The surface this binder covered on CusR, a bacterial transcriptional regulatory protein, was a band of helices and loops. A stretch rich in leucine and isoleucine, with arginines along its edge, led into a mixture of aromatic, polar and charged side chains. The binder was a helical miniprotein of 73 residues.

Target sequence: MGQGADDYLTKPFDGRELTARIAVLLRRPTVLLPIDVLKVGDIELDAKAHKVTRGGSLVSLLPKEFALLEFFMRNAGQYFPAEKLLAHVWPSESDSTVEALTSCIKRLRQKIDYSGSESVIKNVRGAGYGLFVENQNS

Starting binder sequence: SLEELLRRFVEDYKRTGDIERAAENFLREARRQGIDERYYLRHFGDMLYNILGFGMSPEEAYENTVRAIRANQ

The two are predicted to dock like this:
């Protein structure tokens, strides 16, 4: 009977549980909700199954990497300062949180970006980080 | 318009603290105005996901959702 020092702070929600709560609010079964599978370019994220693919290939993400990607995909095309990302994705954590964010972004980029291509996660000084699919035809 | 109904939801929720009632009012008005169900479920659902899952304030979630709506036009 150990007092495990599991400071494993889950993200604020389990995607399955959250989707079920939203289904109750919307008075619709979860299968009918158009919010549990996200697509941005060739990135697909299934919030209920905790699965991500890039170009059809499974990408294995740690819980915080998954949560960060989901946040970006639900808010694609928008920039967020590090402070906002910490507040929304790391709400109950402290200590080296800026370093945790930058490390998480770095590992997320390594897992989802194609070699030789610009990252889909942009960083603009003064605006922060955002998920953008580059426009090849302008 | 969907944007206007989302704004009313934020006002209702802020005023009462009752997200279930505010959501019920939103759904009633969206159906009454004939807004496409998949369209309002997608955007309102994402807004709720940002509020309940990521702890966004109703105002921030509203602005992000409005930006998403306008980006798809």

Every structure and binding outcome here came from computer prediction, and none was measured in an experiment.

In the starting model, the binder's second helix lay against target Leu25, Leu26 and Arg27. Its third helix ran from target Pro34 past Ile22 and Leu18 to Phe13 and Phe71, and its fourth met target Gln78, Lys84 and His88. Each variant added one or two substitutions to the running best, which at first was the starting design.

From what the model said, D46N likely enhanced binding. Binder Asp46, in the third helix, had formed a salt bridge with target Arg74. Asparagine gave up the charge but rested against that arginine and hydrogen-bonded to both its side chain and its backbone. An amide can donate hydrogen bonds as well as accept them, which may have suited this spot better than a carboxylate did. D46N was carried forward.

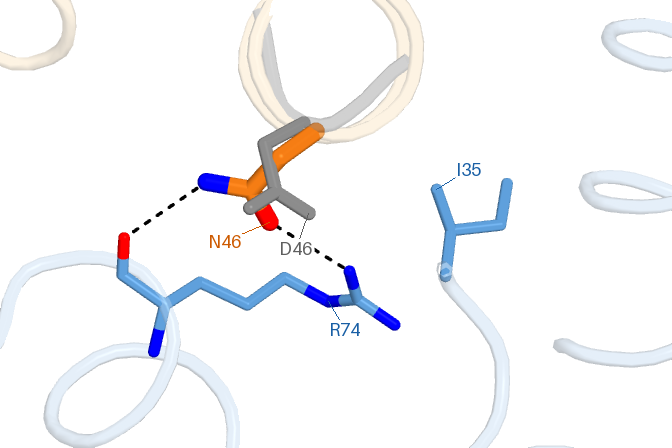
D46N beside target Ile35 and Arg74, with the old side chain gray, the new one orange and target residues blue. Here and below, any dashes link polar atoms that lie close in one sampled model; the discussion ignores those that don't recur across predictions.

With F54M present, the binder's hold was predicted to loosen sharply. Binder Phe54, at the end of the third helix, had nestled among target Glu70, Phe71 and His88. Methionine kept the backbone hydrogen bond to His88, but its side chain lay against only Phe71. Farther away, the salt bridge from binder Glu24 to target Arg27 disappeared. A slim, flexible chain was probably a poor replacement for a broad ring, and phenylalanine stayed.

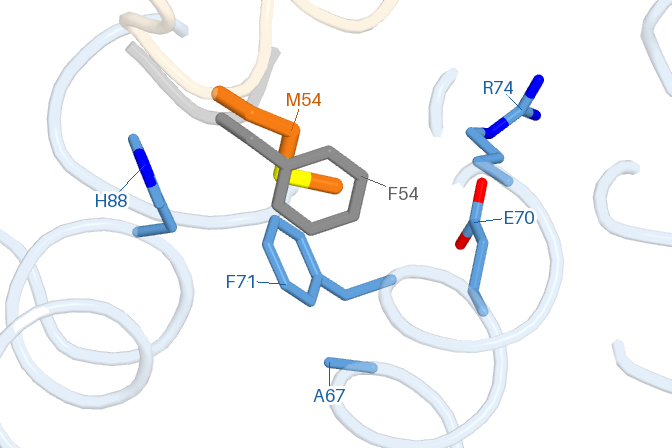
F54M among target Ala67, Glu70, Phe71, Arg74 and His88.

The variant pairing N50Y with R67K showed a large loss in predicted affinity. Binder Asn50, in the third helix, had hydrogen-bonded to target Asn75, and binder Arg67, in the fourth, to target Gln78. The model could not place the altered binder reliably, so there were no new contacts to interpret. Tyrosine may have been too bulky for a close polar pairing, but the two effects could not be separated. Neither substitution was kept.

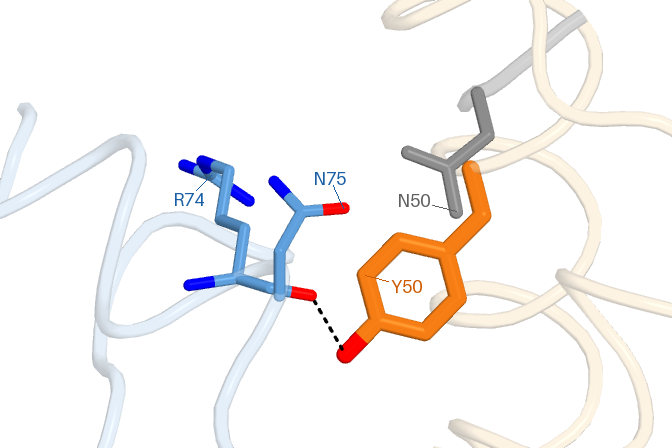
N50Y near target Arg74 and Asn75.

The computed outcome for A23M with F44P, compared with the running best, was a wash. In the second helix, binder Ala23 had only grazed target Leu25, whereas methionine lay against both Leu25 and Leu26. In the third, proline gave up most of the contact that Phe44 had made with target Leu26, and the Glu24 salt bridge was lost too. Proline also tends to disturb helices, so a gain and a loss may have cancelled. The pair was dropped.

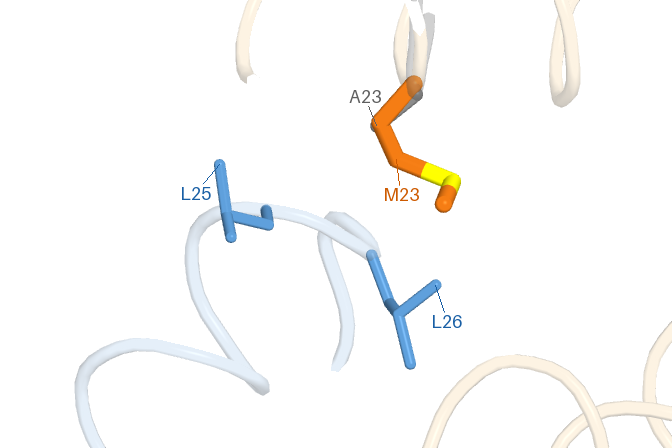
A23M beside target Leu25 and Leu26.

Relative to the running best, E20Q was predicted to bind about the same. Binder Glu20, in the second helix, had leaned on target Leu25, and glutamine did likewise. The two side chains are nearly identical in shape, and this contact apparently had no need of the charge. Glutamate remained.

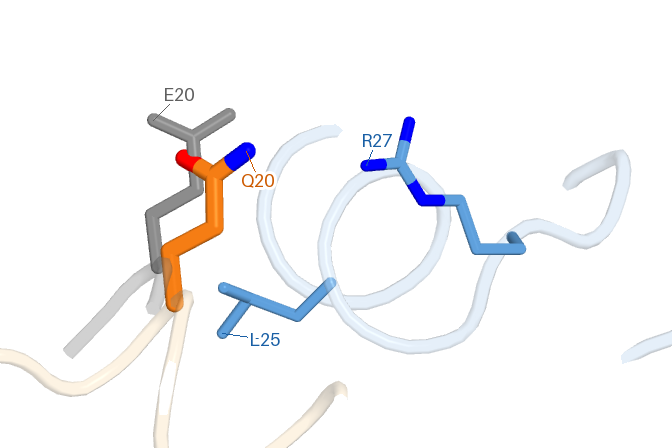
E20Q near target Leu25 and Arg27.

According to the model, G53I likely diminished binding a great deal. Binder Gly53, in the third helix, had just brushed target Phe13 and Leu18. Isoleucine made a firmer contact with Leu18, but binder Tyr49 lost its own contact with that residue. The glycine may have been leaving room for the helix to sit close, in which case a branched side chain would have crowded its neighbors. Glycine was retained.

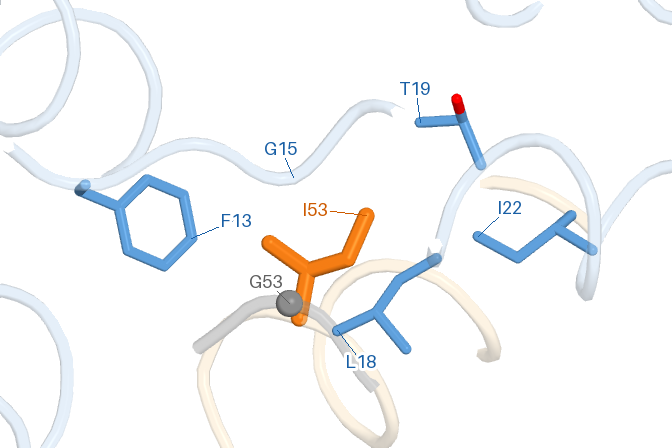
G53I facing target Phe13, Gly15, Leu18, Thr19 and Ile22.

With R38F and N72H in place, the binder's hold was expected to stay much as it was. Binder Arg38, in the third helix, had rested on target Pro34, and phenylalanine did the same, suggesting that either an arginine's hydrocarbon stem or a ring could cover the proline. Binder position 72, in the fourth helix, made no lasting contact with the target as asparagine or histidine. The running best was unchanged.

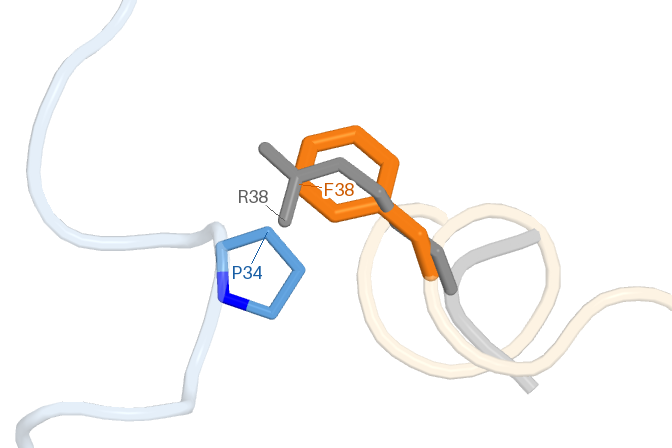
R38F next to target Pro34.

The variant combining G45E and N50Y suffered a steep loss in computed affinity. Binder Gly45, in the third helix, had sat lightly against target Ile22, Leu26 and Ile35, while Asn50 had supplied the hydrogen bond to target Asn75. Again the model found no dependable arrangement for the complex. A carboxylate among hydrophobic residues could be costly, but N50Y had now appeared in both unplaceable variants and was also a suspect. Both substitutions were discarded.

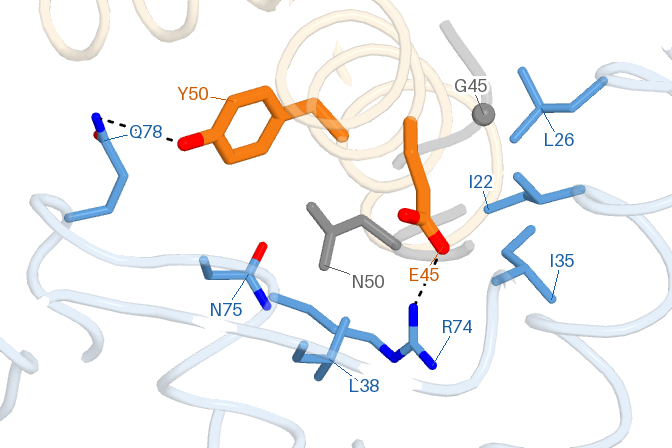
G45E and N50Y with target Ile22, Leu26, Ile35, Arg74 and Asn75.

For R67E, the predicted outcome against the running best was essentially a draw. Glutamate still touched target Gln78 but lost the hydrogen bond that binder Arg67 had made. Since even a charge reversal was tolerated, that bond probably contributed little. This also pointed toward N50Y as the likelier problem in the earlier pairing with R67K. Arginine stayed.

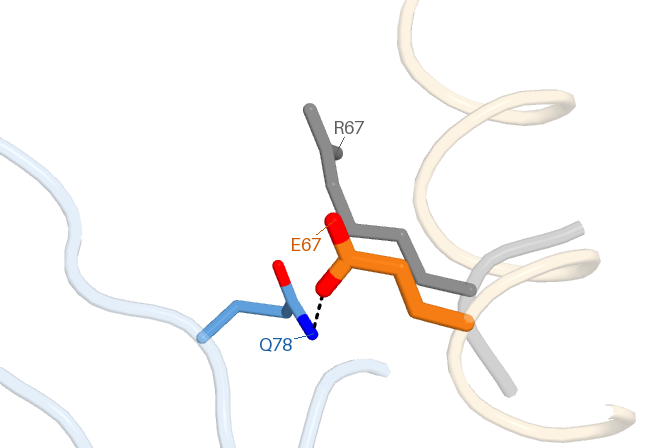
R67E beside target Gln78.

Compared with the running best, L41V with L52I was predicted to bind far worse. Binder Leu41, in the third helix, had spanned target Leu26, Arg28 and Pro34, and the shorter valine no longer reached Leu26. Farther along the helix, isoleucine preserved the contact of Leu52 with target Leu18. The missing Leu26 contact was a plausible cause, though both new residues branch close to the backbone and suit helices less well than leucine. Both leucines were kept.

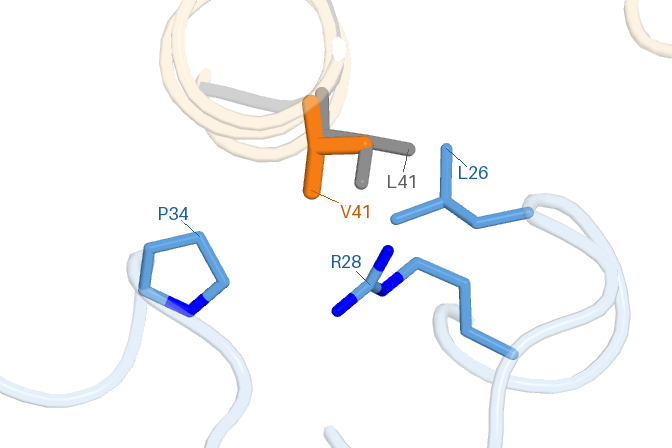
L41V near target Leu26, Arg28 and Pro34.

By the model's account, F54Y with G55K likely improved binding. Binder Tyr54 kept the contacts with target Phe71 and His88, including the backbone hydrogen bond, and engaged Phe13 in place of Glu70. Lys55, in the binder's adjoining loop, only skimmed His88, as glycine had. Elsewhere, binder Glu24, Leu48 and Tyr49 lost contacts with target Arg27, Leu25 and Glu70, respectively. A better fit among the aromatic rings might have outweighed those losses, but neither substitution was tested alone. Both joined D46N in the running best.

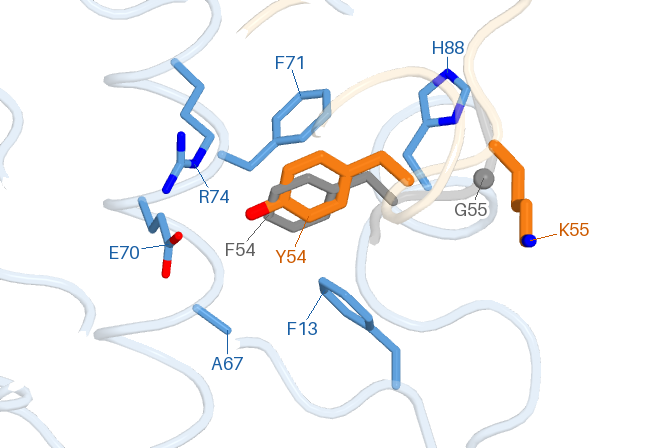
F54Y and G55K near target Phe13, Glu70, Phe71 and His88.

Once L41R was introduced, the binder's grip was predicted to weaken. Arginine still reached target Leu26 and Arg28, but it lost the contact that binder Leu41 had made with Pro34 and brought a positive charge close to Arg28. Repulsion and poorer coverage probably both counted. Like valine, it covered only part of the patch that leucine spanned, and it was not adopted.

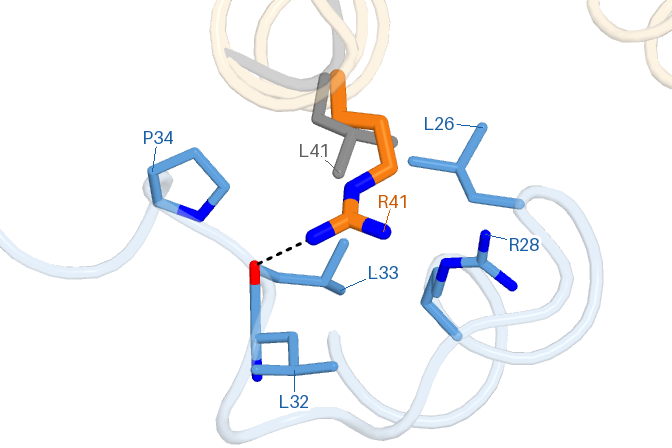
L41R among target Leu26, Arg28, Leu32, Leu33 and Pro34.

Variant Y54R brought a large drop in modelled affinity. Binder Arg54 formed a salt bridge with target Glu70 and kept the Phe71 contact and the backbone bond to His88, but its side chain no longer lay against Phe13 or His88. Binder Tyr49 also lost Phe13, and Asn46 lost its bond to the backbone of target Arg74. New contacts from binder Leu48 and Asn64 evidently did not compensate. As with methionine, the site seemed to miss an aromatic ring, so tyrosine remained.

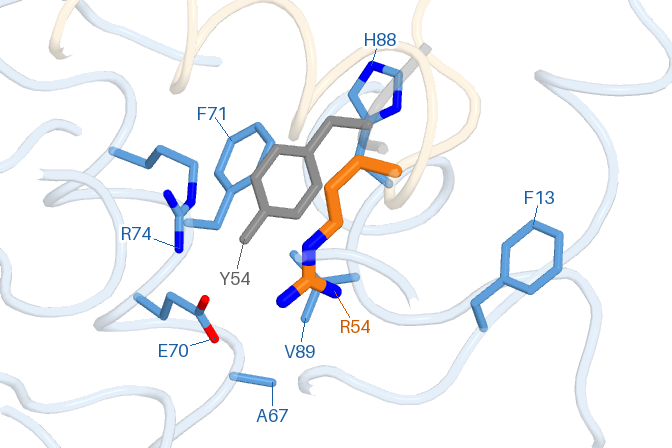
Y54R among target Phe13, Glu70, Phe71, His88 and Val89.

The predicted result for R42I with M56Y, set against the running best, was a heavy loss. In the third helix, isoleucine touched target Pro34 just as binder Arg42 had. In the loop, Met56 had lain against target Phe71, whereas tyrosine instead met Asn75 and hydrogen-bonded to it. Binder Asn50 lost its own bond to Asn75, and Asn46 lost its close fit and backbone bond with target Arg74. Tyrosine may have disrupted this polar network, although R42I could not be cleared. Neither was retained.

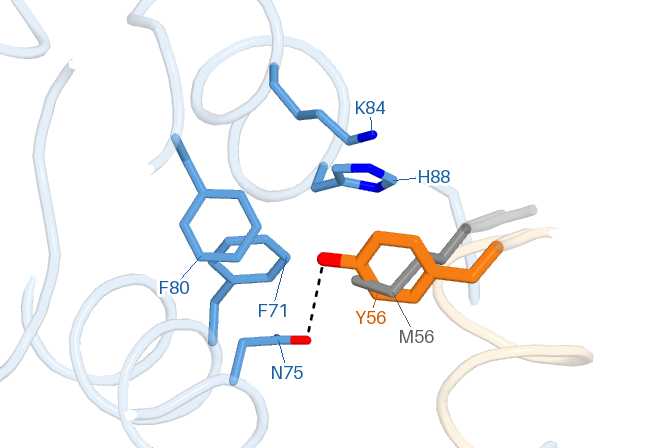
M56Y near target Phe71, Asn75, Phe80, Lys84 and His88.

Relative to the running best, E20D with Y54W was predicted to bind better. Binder Asp20 kept the contact with target Leu25 and added a salt bridge to Arg27, which binder Glu24 and Leu27 also engaged again. Trp54 retained the tyrosine's contacts with target Phe13, Phe71 and His88 and extended to Lys11, Pro12, Ala67, Glu70 and Val89. Binder Met56 additionally reached target Asn75. The larger ring system appeared to fill its pocket more completely, but both ends of the interface changed, so the credit could not be divided. Both substitutions were carried forward.

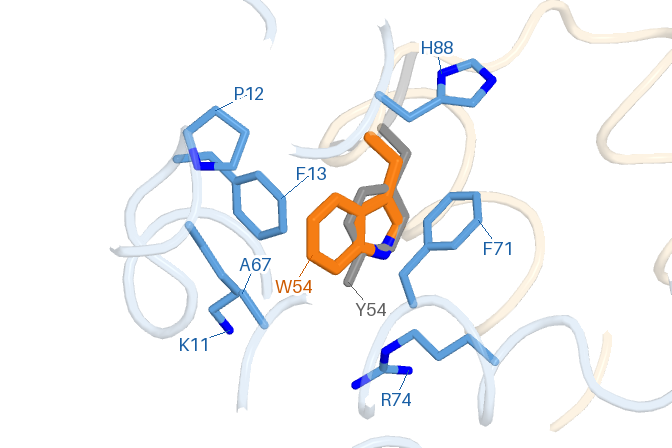
Y54W among target Lys11, Pro12, Phe13, Ala67, Phe71 and His88.

The model indicated that N46F likely reduced binding. Phenylalanine settled against target Ile35 and Leu38, abandoning the hydrogen bonds and close contact between binder Asn46 and target Arg74. Binder Arg42 gained a bond to the backbone of target Pro34 and Leu48 regained target Leu25, while Met56 lost target Asn75. The new hydrophobic contacts apparently could not replace the amide's fit with Arg74, so asparagine stayed.

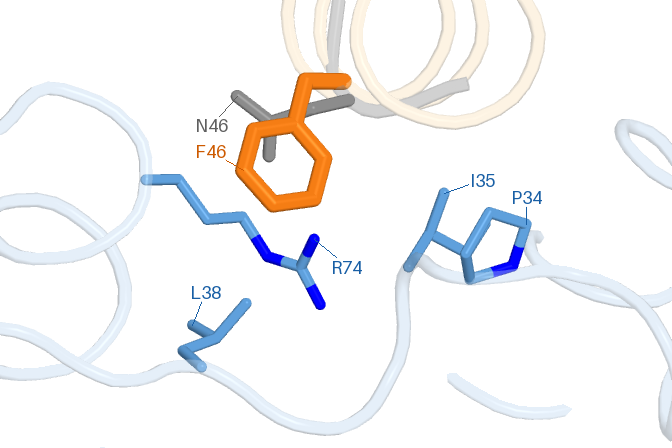
N46F near target Pro34, Ile35, Leu38 and Arg74.

With A23F and G45L present, the binder's hold was expected to slacken greatly. Both replaced a small residue and added hydrophobic contact: binder Phe23 with target Leu25 and Leu26, and Leu45 with target Ile22 and Ile35. However, binder Asp20 and Leu27 lost target Arg27, and Arg42 lost target Pro34. The extra bulk may have shifted the helices out of position, though either substitution could have been responsible. The pair was set aside.

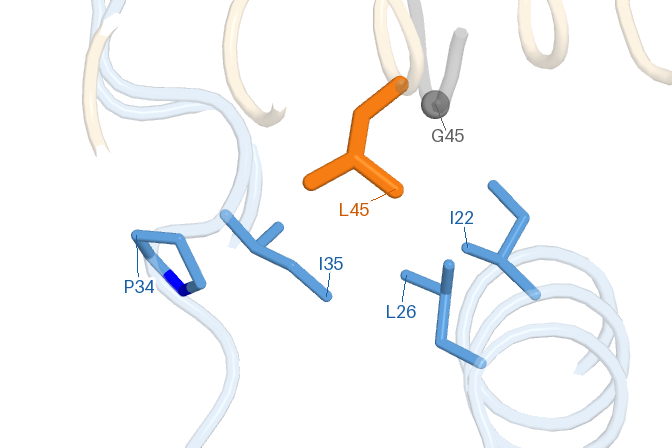
G45L facing target Ile22, Leu26, Pro34 and Ile35.

The best design overall was therefore the one reached with E20D and Y54W. It differed from the start by E20D, D46N, F54W and G55K, had a confidently modelled interface, and was predicted to bind far better.

Final binder sequence: SLEELLRRFVEDYKRTGDIDRAAENFLREARRQGIDERYYLRHFGNMLYNILGWKMSPEEAYENTVRAIRANQ

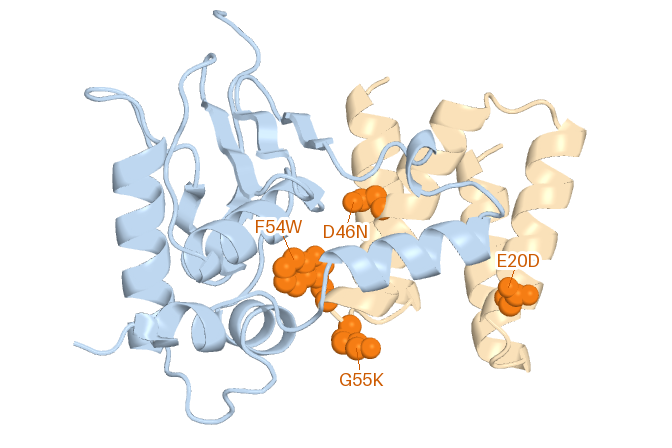
The whole final complex, with the target pale blue, the binder pale orange and side chains that differ from the start as orange spheres.

Taken together, the predictions favored a large aromatic side chain at binder position 54, in the pocket lined by target Phe13, Phe71 and His88. The best design had tryptophan there, while methionine and arginine fared badly. At binder position 46 they favored asparagine, hydrogen-bonded to target Arg74, over aspartate or phenylalanine. They also favored leucine at 41, spanning target Leu26 and Pro34 without bringing a positive charge to Arg28.

Around those positions, binder Leu48, Tyr49 and Leu52 covered the target's hydrophobic helix, and Asp20 and Glu24 paired with target Arg27. Binder position 67 tolerated a charge reversal, and 38 and 72 appeared permissive too. The predictions argued against isoleucine in place of binder Gly53 and, less certainly because the substitutions came in pairs, against enlarging Gly45 or putting tyrosine at 50 or 56 beside target Asn75. On this surface, a new contact was often a poor trade when it came at the expense of existing ones.